Designing an antibody Fv against Actinomyces acylphosphatase

The target is acylphosphatase from Actinomyces, a small enzyme of a family that hydrolyses acyl phosphates. The site spans one face of a helix, a neighbouring strand and the C-terminal stretch of the chain. Nothing here has been assayed: the structures and every effect on binding are a model's predictions.

Target sequence: MAGPHDKRAVDVRVHGDVQGVGYRFGALRKADELDLAGWVRNESDGDVTAHLEGLGHRVESMLDWMRTGTKWSNVSRVDVEDVDVQGLEGFELG

Starting Fv: VH: EVKLLESGPGLVQPSQTLSLTCTVSGFSLSKHAVSWVRQPPGKGLEWIAAIYPDGRTKYNSALKSRLSINRDTSKSQVFLKMNSLQTEDTAIYFCTRGFVPGKKPYWGPGTMVTVSS VL: DIQMTQSPPSLSASLGDKVTITCQASQDIIIALAWYQQKPGKAPRQLIRYASQLQLGTPSRFSGSGSGRDFSFSISNVASEDIASYYCLQGYDGRTFGAGTKLEIK

The two are predicted to dock like this:
Amino acid sequence: MAGPHDKRAVDVRVHGDVQGVGYRFGALRKADELDLAGWVRNESDGDVTAHLEGLGHRVESMLDWMRTGTKWSNVSRVDVEDVDVQGLEGFELG
Amino acid sequence: EVKLLESGPGLVQPSQTLSLTCTVSGFSLSKHAVSWVRQPPGKGLEWIAAIYPDGRTKYNSALKSRLSINRDTSKSQVFLKMNSLQTEDTAIYFCTRGFVPGKKPYWGPGTMVTVSS
Amino acid sequence: DIQMTQSPPSLSASLGDKVTITCQASQDIIIALAWYQQKPGKAPRQLIRYASQLQLGTPSRFSGSGSGRDFSFSISNVASEDIASYYCLQGYDGRTFGAGTKLEIK
């Protein structure tokens, strides 16, 4: 079960028409709103990847947003893998 | 208290390789990205490179062929290497934490590098 | 890479004036833009993030606006402590500073 801080971390891969449509910046704004740490990146294959960590319910809210994205994006699939909390501070566009 | 401190050779000759070190304290390199920014005397700021918490790097594309950024997280040090120096590379070199929205940026005081024969 | 065209390169203002500096991005960067102040001999200080959000400690006479490709930064009621160079920075993809604007008080 969750440790004394109830933190969760996930690695995420987002498939679809998700580059060049403000998706990473939208993710940054949402993660900042939810006080999540991590990063979000464009990959050379057209996918977006991310690492999210923070309070479990906020991570779920972020994942819900990532399944929809911006009005300009077309998200076809979001793959999620639970991973160990790294203790990151802040959210990077990177 | 977050601090960054640059160190380097001061004076170097053209065609030589620049090696700069940023020593950080008050935070972990495994948790924060660090960037290098330079400023030629009397001129504007130029972002050079960054290294991220997971070790990925990003470079200014105009300089990328001459740059390498690395770190030793256990020693709290970030290193910048720039090959094939020219007089145009004369600048104050800063390391900084905080090109992340929502975070307070922190800057070192900078170190002057003069490229002159 | 994303290019940032900043103008004007220099400004001369009287105390109490309103001044405006612009930056234009070579592509749509939404609001991924910050404004920095640099006083002579000092490291830069971020005044504004996300095009319009004041950093803690930034006086309210500073403002920023814009989205997409066109951004503005203004100082109302210019004061002597505002003598500095000002830079925009895009953070959408990579990092690119504008060429800077030097503000002098006459």

Numbering runs sequentially along each chain. Binder residues are labelled VH or VL, and all others belong to the target. At the start, VH meets the strand and the C-terminal stretch, with its CDR-H3 reaching the helix, while VL gathers around helix residue Phe25. Each trial is made on, and compared with, the best design so far, called the incumbent.

Trial 1 puts valine in place of VH Ser30, in CDR-H1. The predicted consequence is that binding is preserved. Serine only grazes Leu88, and valine does the same, so the position seems too peripheral for a more hydrophobic side chain to matter. The starting design remains the incumbent.

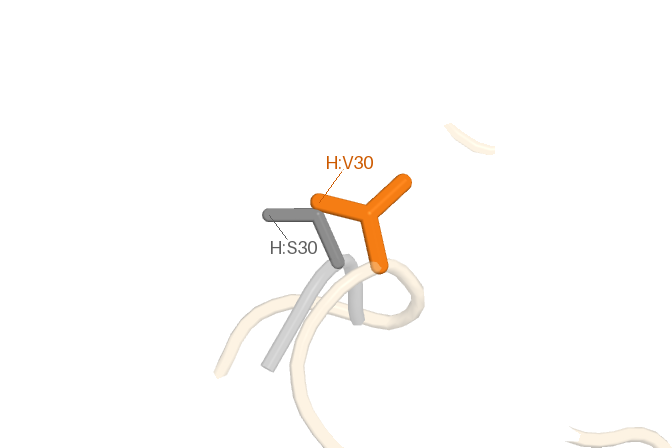
Valine in place of VH Ser30, with the old side chain gray and the new one orange; target residues, blue in these close-ups, are too distant to be drawn here. Here and below, any dashes link polar atoms that lie close in one sampled model; the text counts only contacts that most of the models share.

Trial 2 has glutamate in place of VH Asp54, in CDR-H2. It would seem that this leaves predicted affinity lower. Aspartate forms a salt bridge with Arg41 on the strand. Glutamate keeps the charge but adds a methylene, and the variant cannot be placed reliably on the target. The pairing may depend on the shorter reach, so aspartate stays.

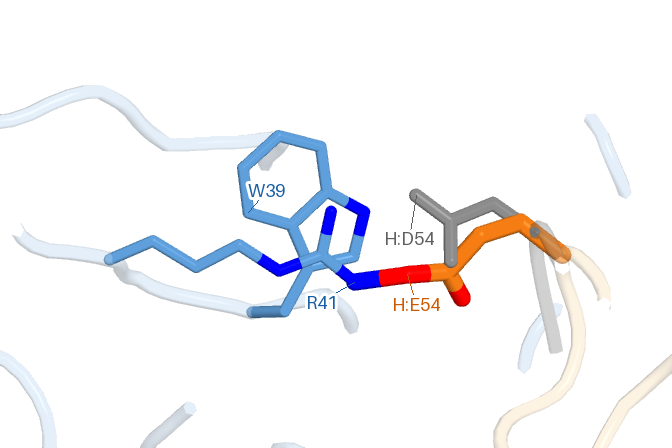
Glutamate in place of VH Asp54, with target Trp39 and Arg41.

Trial 3 sets serine in place of VH Arg56, in the same loop. The variant is predicted to be far less able to bind the target. Arginine lies against Arg41, despite their like charges, and makes a salt bridge with Glu43. Serine may be too short to cover this part of the strand, although its contacts are unknown because the modelled complex is uncertain. The replacement is dropped.

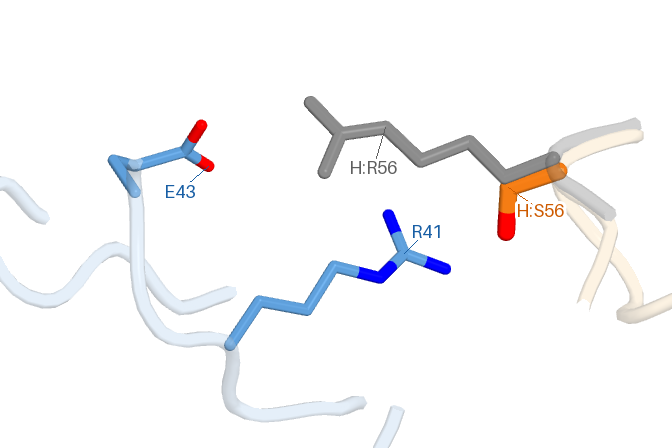
Serine in place of VH Arg56, the variant laid onto the earlier design's pose, with target Arg41 and Glu43.

Trial 4 combines leucine in place of VH Pro101, in CDR-H3, with proline in place of VL Arg95, in CDR-L3. The likely effect, as computed, is that binding gets much stronger. VH Pro101 touches only Leu28, whereas leucine reaches Phe25 as well, a natural match for these hydrophobic helix residues. VL Arg95 merely brushes Leu93, and its successor has no lasting contact. Elsewhere, VH Lys103 gains a salt bridge with Asp35, VH Tyr52 a hydrogen bond to the Leu93 backbone, and VH Lys31 contact with Glu89. The credit cannot be divided between the replacements, and both enter the new incumbent.

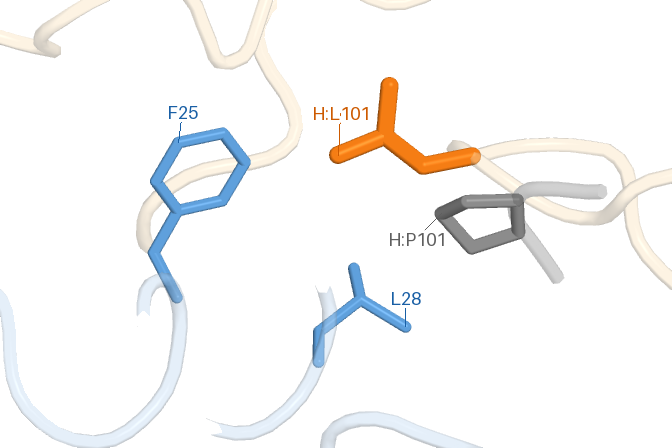
Leucine in place of VH Pro101, with target Phe25 and Leu28.

Trial 5 places asparagine at VH Ala33, in CDR-H1. This variant is expected to bind the target far worse. Alanine rests against Glu92 and hydrogen-bonds to it through the binder's backbone. Asparagine still touches Glu92, but that bond disappears and VH Tyr52 loses its hold on the same residue. The larger side chain probably crowds a close fit, and alanine is retained.

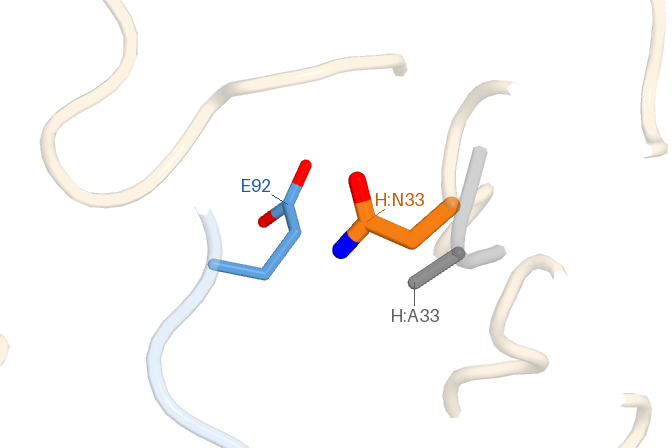
Asparagine in place of VH Ala33, with target Glu92.

Trial 6 uses valine in place of VH Lys31, also in CDR-H1. The modelled consequence is weakened binding. Lysine stretches along Gly87, Leu88 and Glu89. Valine keeps Gly87 and Leu88 but falls short of Glu89, and VH Ala33 no longer rests on Glu92. Length, and perhaps positive charge, appear useful along this acidic stretch. The incumbent stands.

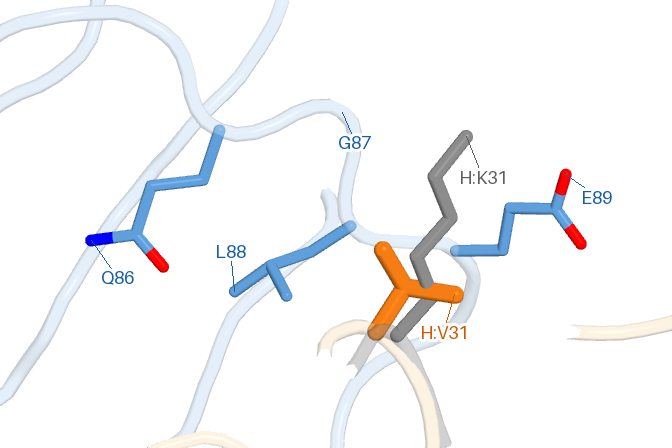
Valine in place of VH Lys31, with target Gln86, Gly87, Leu88 and Glu89.

Trial 7 puts glutamine in place of VH Pro53, in CDR-H2. This would seem to leave the computed affinity higher. Proline only lies against Leu88; glutamine keeps that contact and adds a hydrogen bond to the Gly38 backbone, which proline has no means of making. VH Lys31 also gains a main-chain hydrogen bond with Glu89. These gains apparently outweigh the loss of the hydrogen bonds from VH Ala33 to Glu92 and from VH Tyr52 to Leu93. The variant becomes the incumbent.

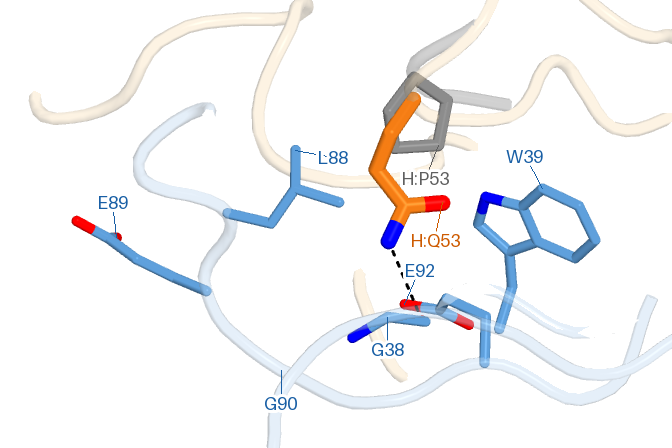
Glutamine in place of VH Pro53, with target Gly38, Trp39, Leu88, Glu89, Gly90 and Glu92.

Trial 8 pairs phenylalanine in place of VH Tyr52, in CDR-H2, with arginine in place of VL Ala32, in CDR-L1. The pair is predicted to leave the Fv much less able to bind. Tyrosine sits against Glu92 and Gly94, while phenylalanine, lacking the hydroxyl, finds no stable contact. Alanine lies against Phe25; arginine instead touches Leu28, forms a salt bridge with Asp32 and hydrogen-bonds to the Phe91 backbone. The whole Fv shifts, making fresh contacts with Phe25, Leu28 and Leu93 but pulling VH Lys31 off Gly87 and Leu88 and breaking its bond to Glu89. Either replacement could be responsible, and neither is kept.

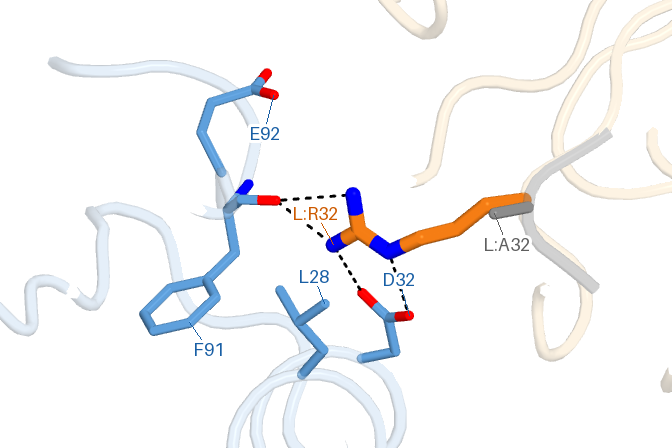
Arginine in place of VL Ala32, the old binder laid onto the new pose, with target Leu28, Asp32, Phe91 and Glu92.

Trial 9 has asparagine in place of VH Arg56 together with arginine in place of VH Lys103, in CDR-H3. The likely effect is that modelled binding gets neither stronger nor weaker. Asparagine still lies against Arg41, shedding both the like-charge clash and the Glu43 salt bridge. Lysine pairs with Asp32 and Asp35, whereas arginine concentrates on Asp32, binding its carboxylate and backbone. VH Lys31, Tyr52 and Gln53 pick up polar contacts along the C-terminal stretch. Set beside trial 3, this suggests that covering Arg41 may matter more than pairing with Glu43, though the second replacement could mask a loss. The incumbent is unchanged.

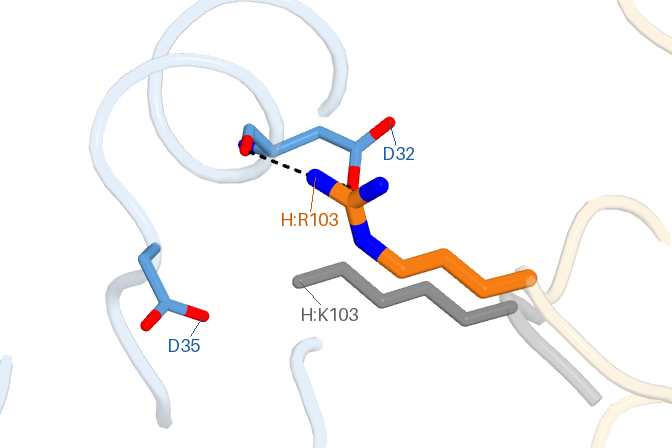
Arginine in place of VH Lys103, with target Asp32 and Asp35.

Trial 10 sets isoleucine in place of VH Leu101 and phenylalanine in place of VL Ile30, in CDR-L1. The variant is predicted to bind the target worse. Isoleucine meets Phe25 and Leu28 just as leucine does, and the new phenylalanine extends beyond Phe25 to Val21, Gly22 and Trp72. The contacts do not explain the decline, nor can it be pinned on either replacement. Both are discarded.

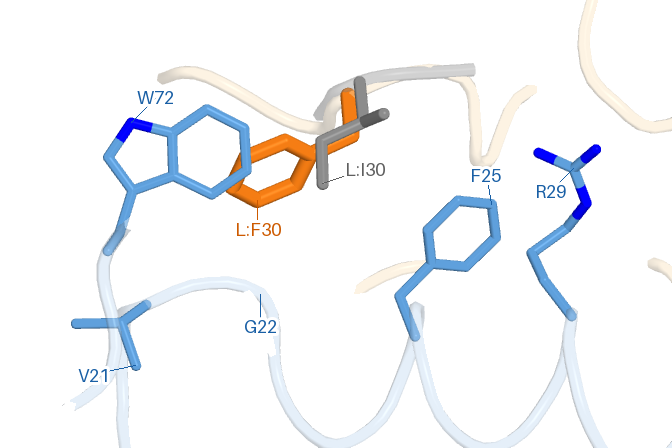
Phenylalanine in place of VL Ile30, with target Val21, Gly22, Phe25, Arg29 and Trp72.

Trial 11 puts arginine in place of VH Tyr52. The expected consequence is greatly weakened binding. Arginine keeps tyrosine's contact with Gly94 and hydrogen-bonds to its backbone, but leaves Glu92 and brings positive charge close to Arg41. VH Lys31 loses its main-chain bond with Glu89, while VL Ile30 gains contact with Gly22. Both substitutes tried at this position come away from Glu92, which suggests that tyrosine's fit there matters, with repulsion a possible extra cost here. Tyrosine stays.

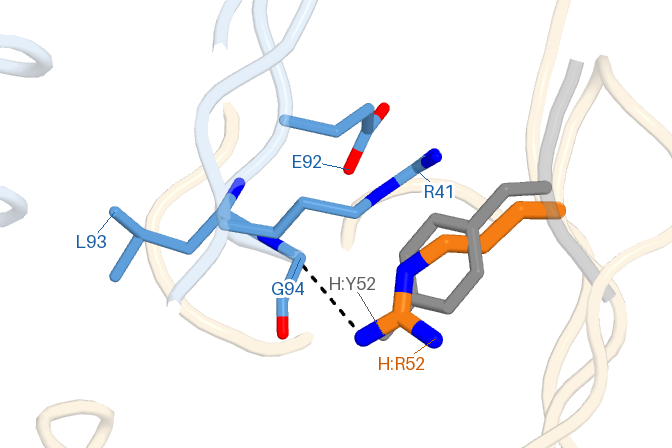
Arginine in place of VH Tyr52, with target Arg41, Glu92, Leu93 and Gly94.

Trial 12 has glycine in place of VL Ile30. It would seem that this leaves predicted affinity far lower. Isoleucine presses against Phe25, and glycine has no side chain to do so. VL Tyr50 moves from Arg29 to Leu28, VL Tyr92 gains a backbone hydrogen bond to Arg24, and VH Gln53 loses its bond to Gly38. Lost hydrophobic cover and a looser loop are plausible causes, although trial 10 gives no sign that more bulk helps. Isoleucine is kept.

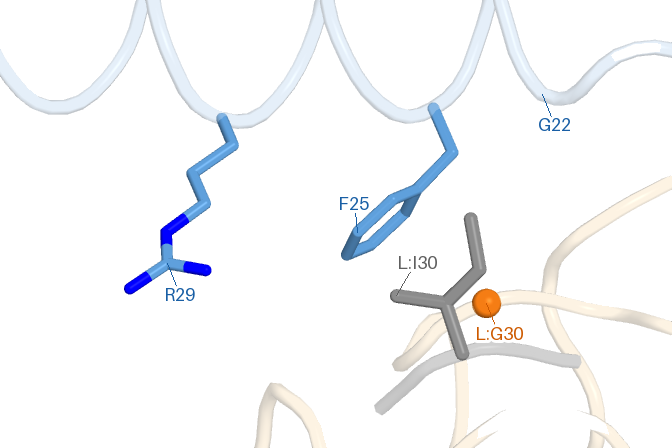
Glycine in place of VL Ile30, with target Gly22, Phe25 and Arg29.

Trial 13 uses threonine in place of VL Ile31, the next residue of CDR-L1. This variant is computed to be better able to bind the target. Isoleucine leans on Phe25 and Arg29, and threonine exchanges that packing for a hydrogen bond to Arg29. A hydroxyl probably suits the charged edge of the patch better than a hydrocarbon does, with neighbouring residues still covering Phe25. Threonine is carried into the new incumbent.

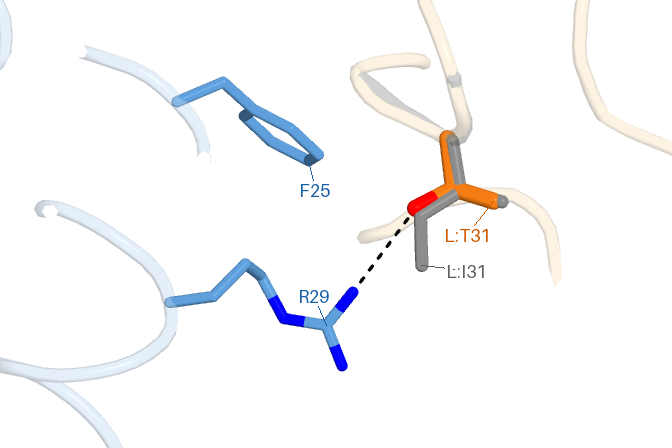
Threonine in place of VL Ile31, with target Phe25 and Arg29.

Trial 14 puts arginine in place of VL Tyr92, in CDR-L3. The likely effect is that predicted binding gets weaker. Tyrosine lies against Gly22 and Phe25 and hydrogen-bonds to the Gly22 backbone. Arginine only skims Gly20, Val21, Gly22, Arg24 and Leu93, and a new contact between VL Thr31 and Phe25 evidently does not compensate. A flexible cation seems a poor substitute for a ring that both packs and bonds, and the incumbent holds.

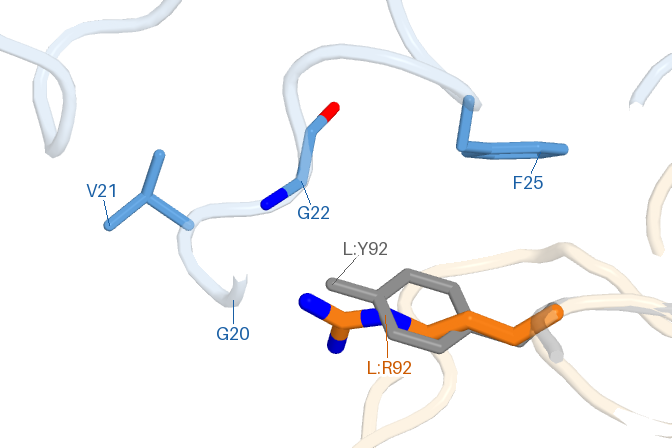
Arginine in place of VL Tyr92, with target Gly20, Val21, Gly22 and Phe25.

Trial 15 sets lysine in place of VL Asp93, also in CDR-L3. The variant is expected to bind the target worse. Aspartate forms a salt bridge with Arg24 on the helix, while lysine makes no persistent contact. Reversing the charge removes that attraction, which probably accounts for the loss. Aspartate remains.

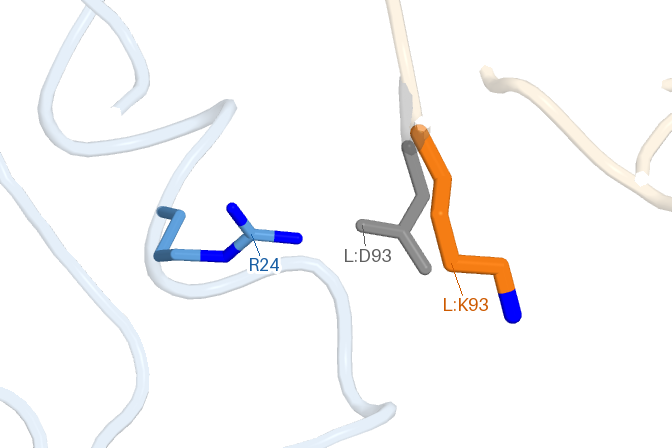
Lysine in place of VL Asp93, with target Arg24.

The best design overall is the incumbent from trial 13, carrying VH Gln53, VH Leu101, VL Thr31 and VL Pro95. It is predicted to bind far better than the starting Fv, and its interface is modelled with confidence.

Final Fv: VH: EVKLLESGPGLVQPSQTLSLTCTVSGFSLSKHAVSWVRQPPGKGLEWIAAIYQDGRTKYNSALKSRLSINRDTSKSQVFLKMNSLQTEDTAIYFCTRGFVLGKKPYWGPGTMVTVSS VL: DIQMTQSPPSLSASLGDKVTITCQASQDIITALAWYQQKPGKAPRQLIRYASQLQLGTPSRFSGSGSGRDFSFSISNVASEDIASYYCLQGYDGPTFGAGTKLEIK

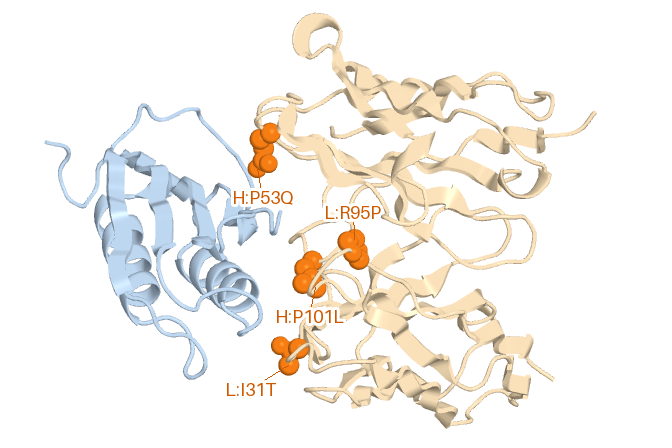
The whole final complex, with the target pale blue, the binder pale orange and the side chains that differ from the start as orange spheres.

On the helix, the predictions favor hydrophobic cover for Phe25 and Leu28, ringed by polar partners. VH Leu101, VL Ile30, VL Ala32, VL Tyr50 and VL Tyr92 supply the cover. Around it, VL Asp93 offers an acid to Arg24, VL Thr31 a hydroxyl to Arg29, and VH Lys103 a positive charge to Asp32 and Asp35, with framework residue VL Arg49 also pairing with Asp32.

Along the strand and the C-terminal stretch, they favor the short acid VH Asp54 at Arg41, a side chain at VH 56 long enough to lie against that arginine, and a hydrogen-bonding glutamine at VH 53 for the Gly38 backbone. The long VH Lys31 suits the run from Gly87 to Glu89, while the small VH Ala33 and the ring of VH Tyr52 suit Glu92.

The predictions argue against stripping VL 30 or VH 56 down to a tiny residue, crowding VH 33, shortening VH 31 to valine, lengthening the acid at VH 54, and placing positive charge at VH 52, VL 92 or VL 93, where target arginines are close by. Additional contacts are no guarantee of better predicted binding, especially when the Fv shifts to make them.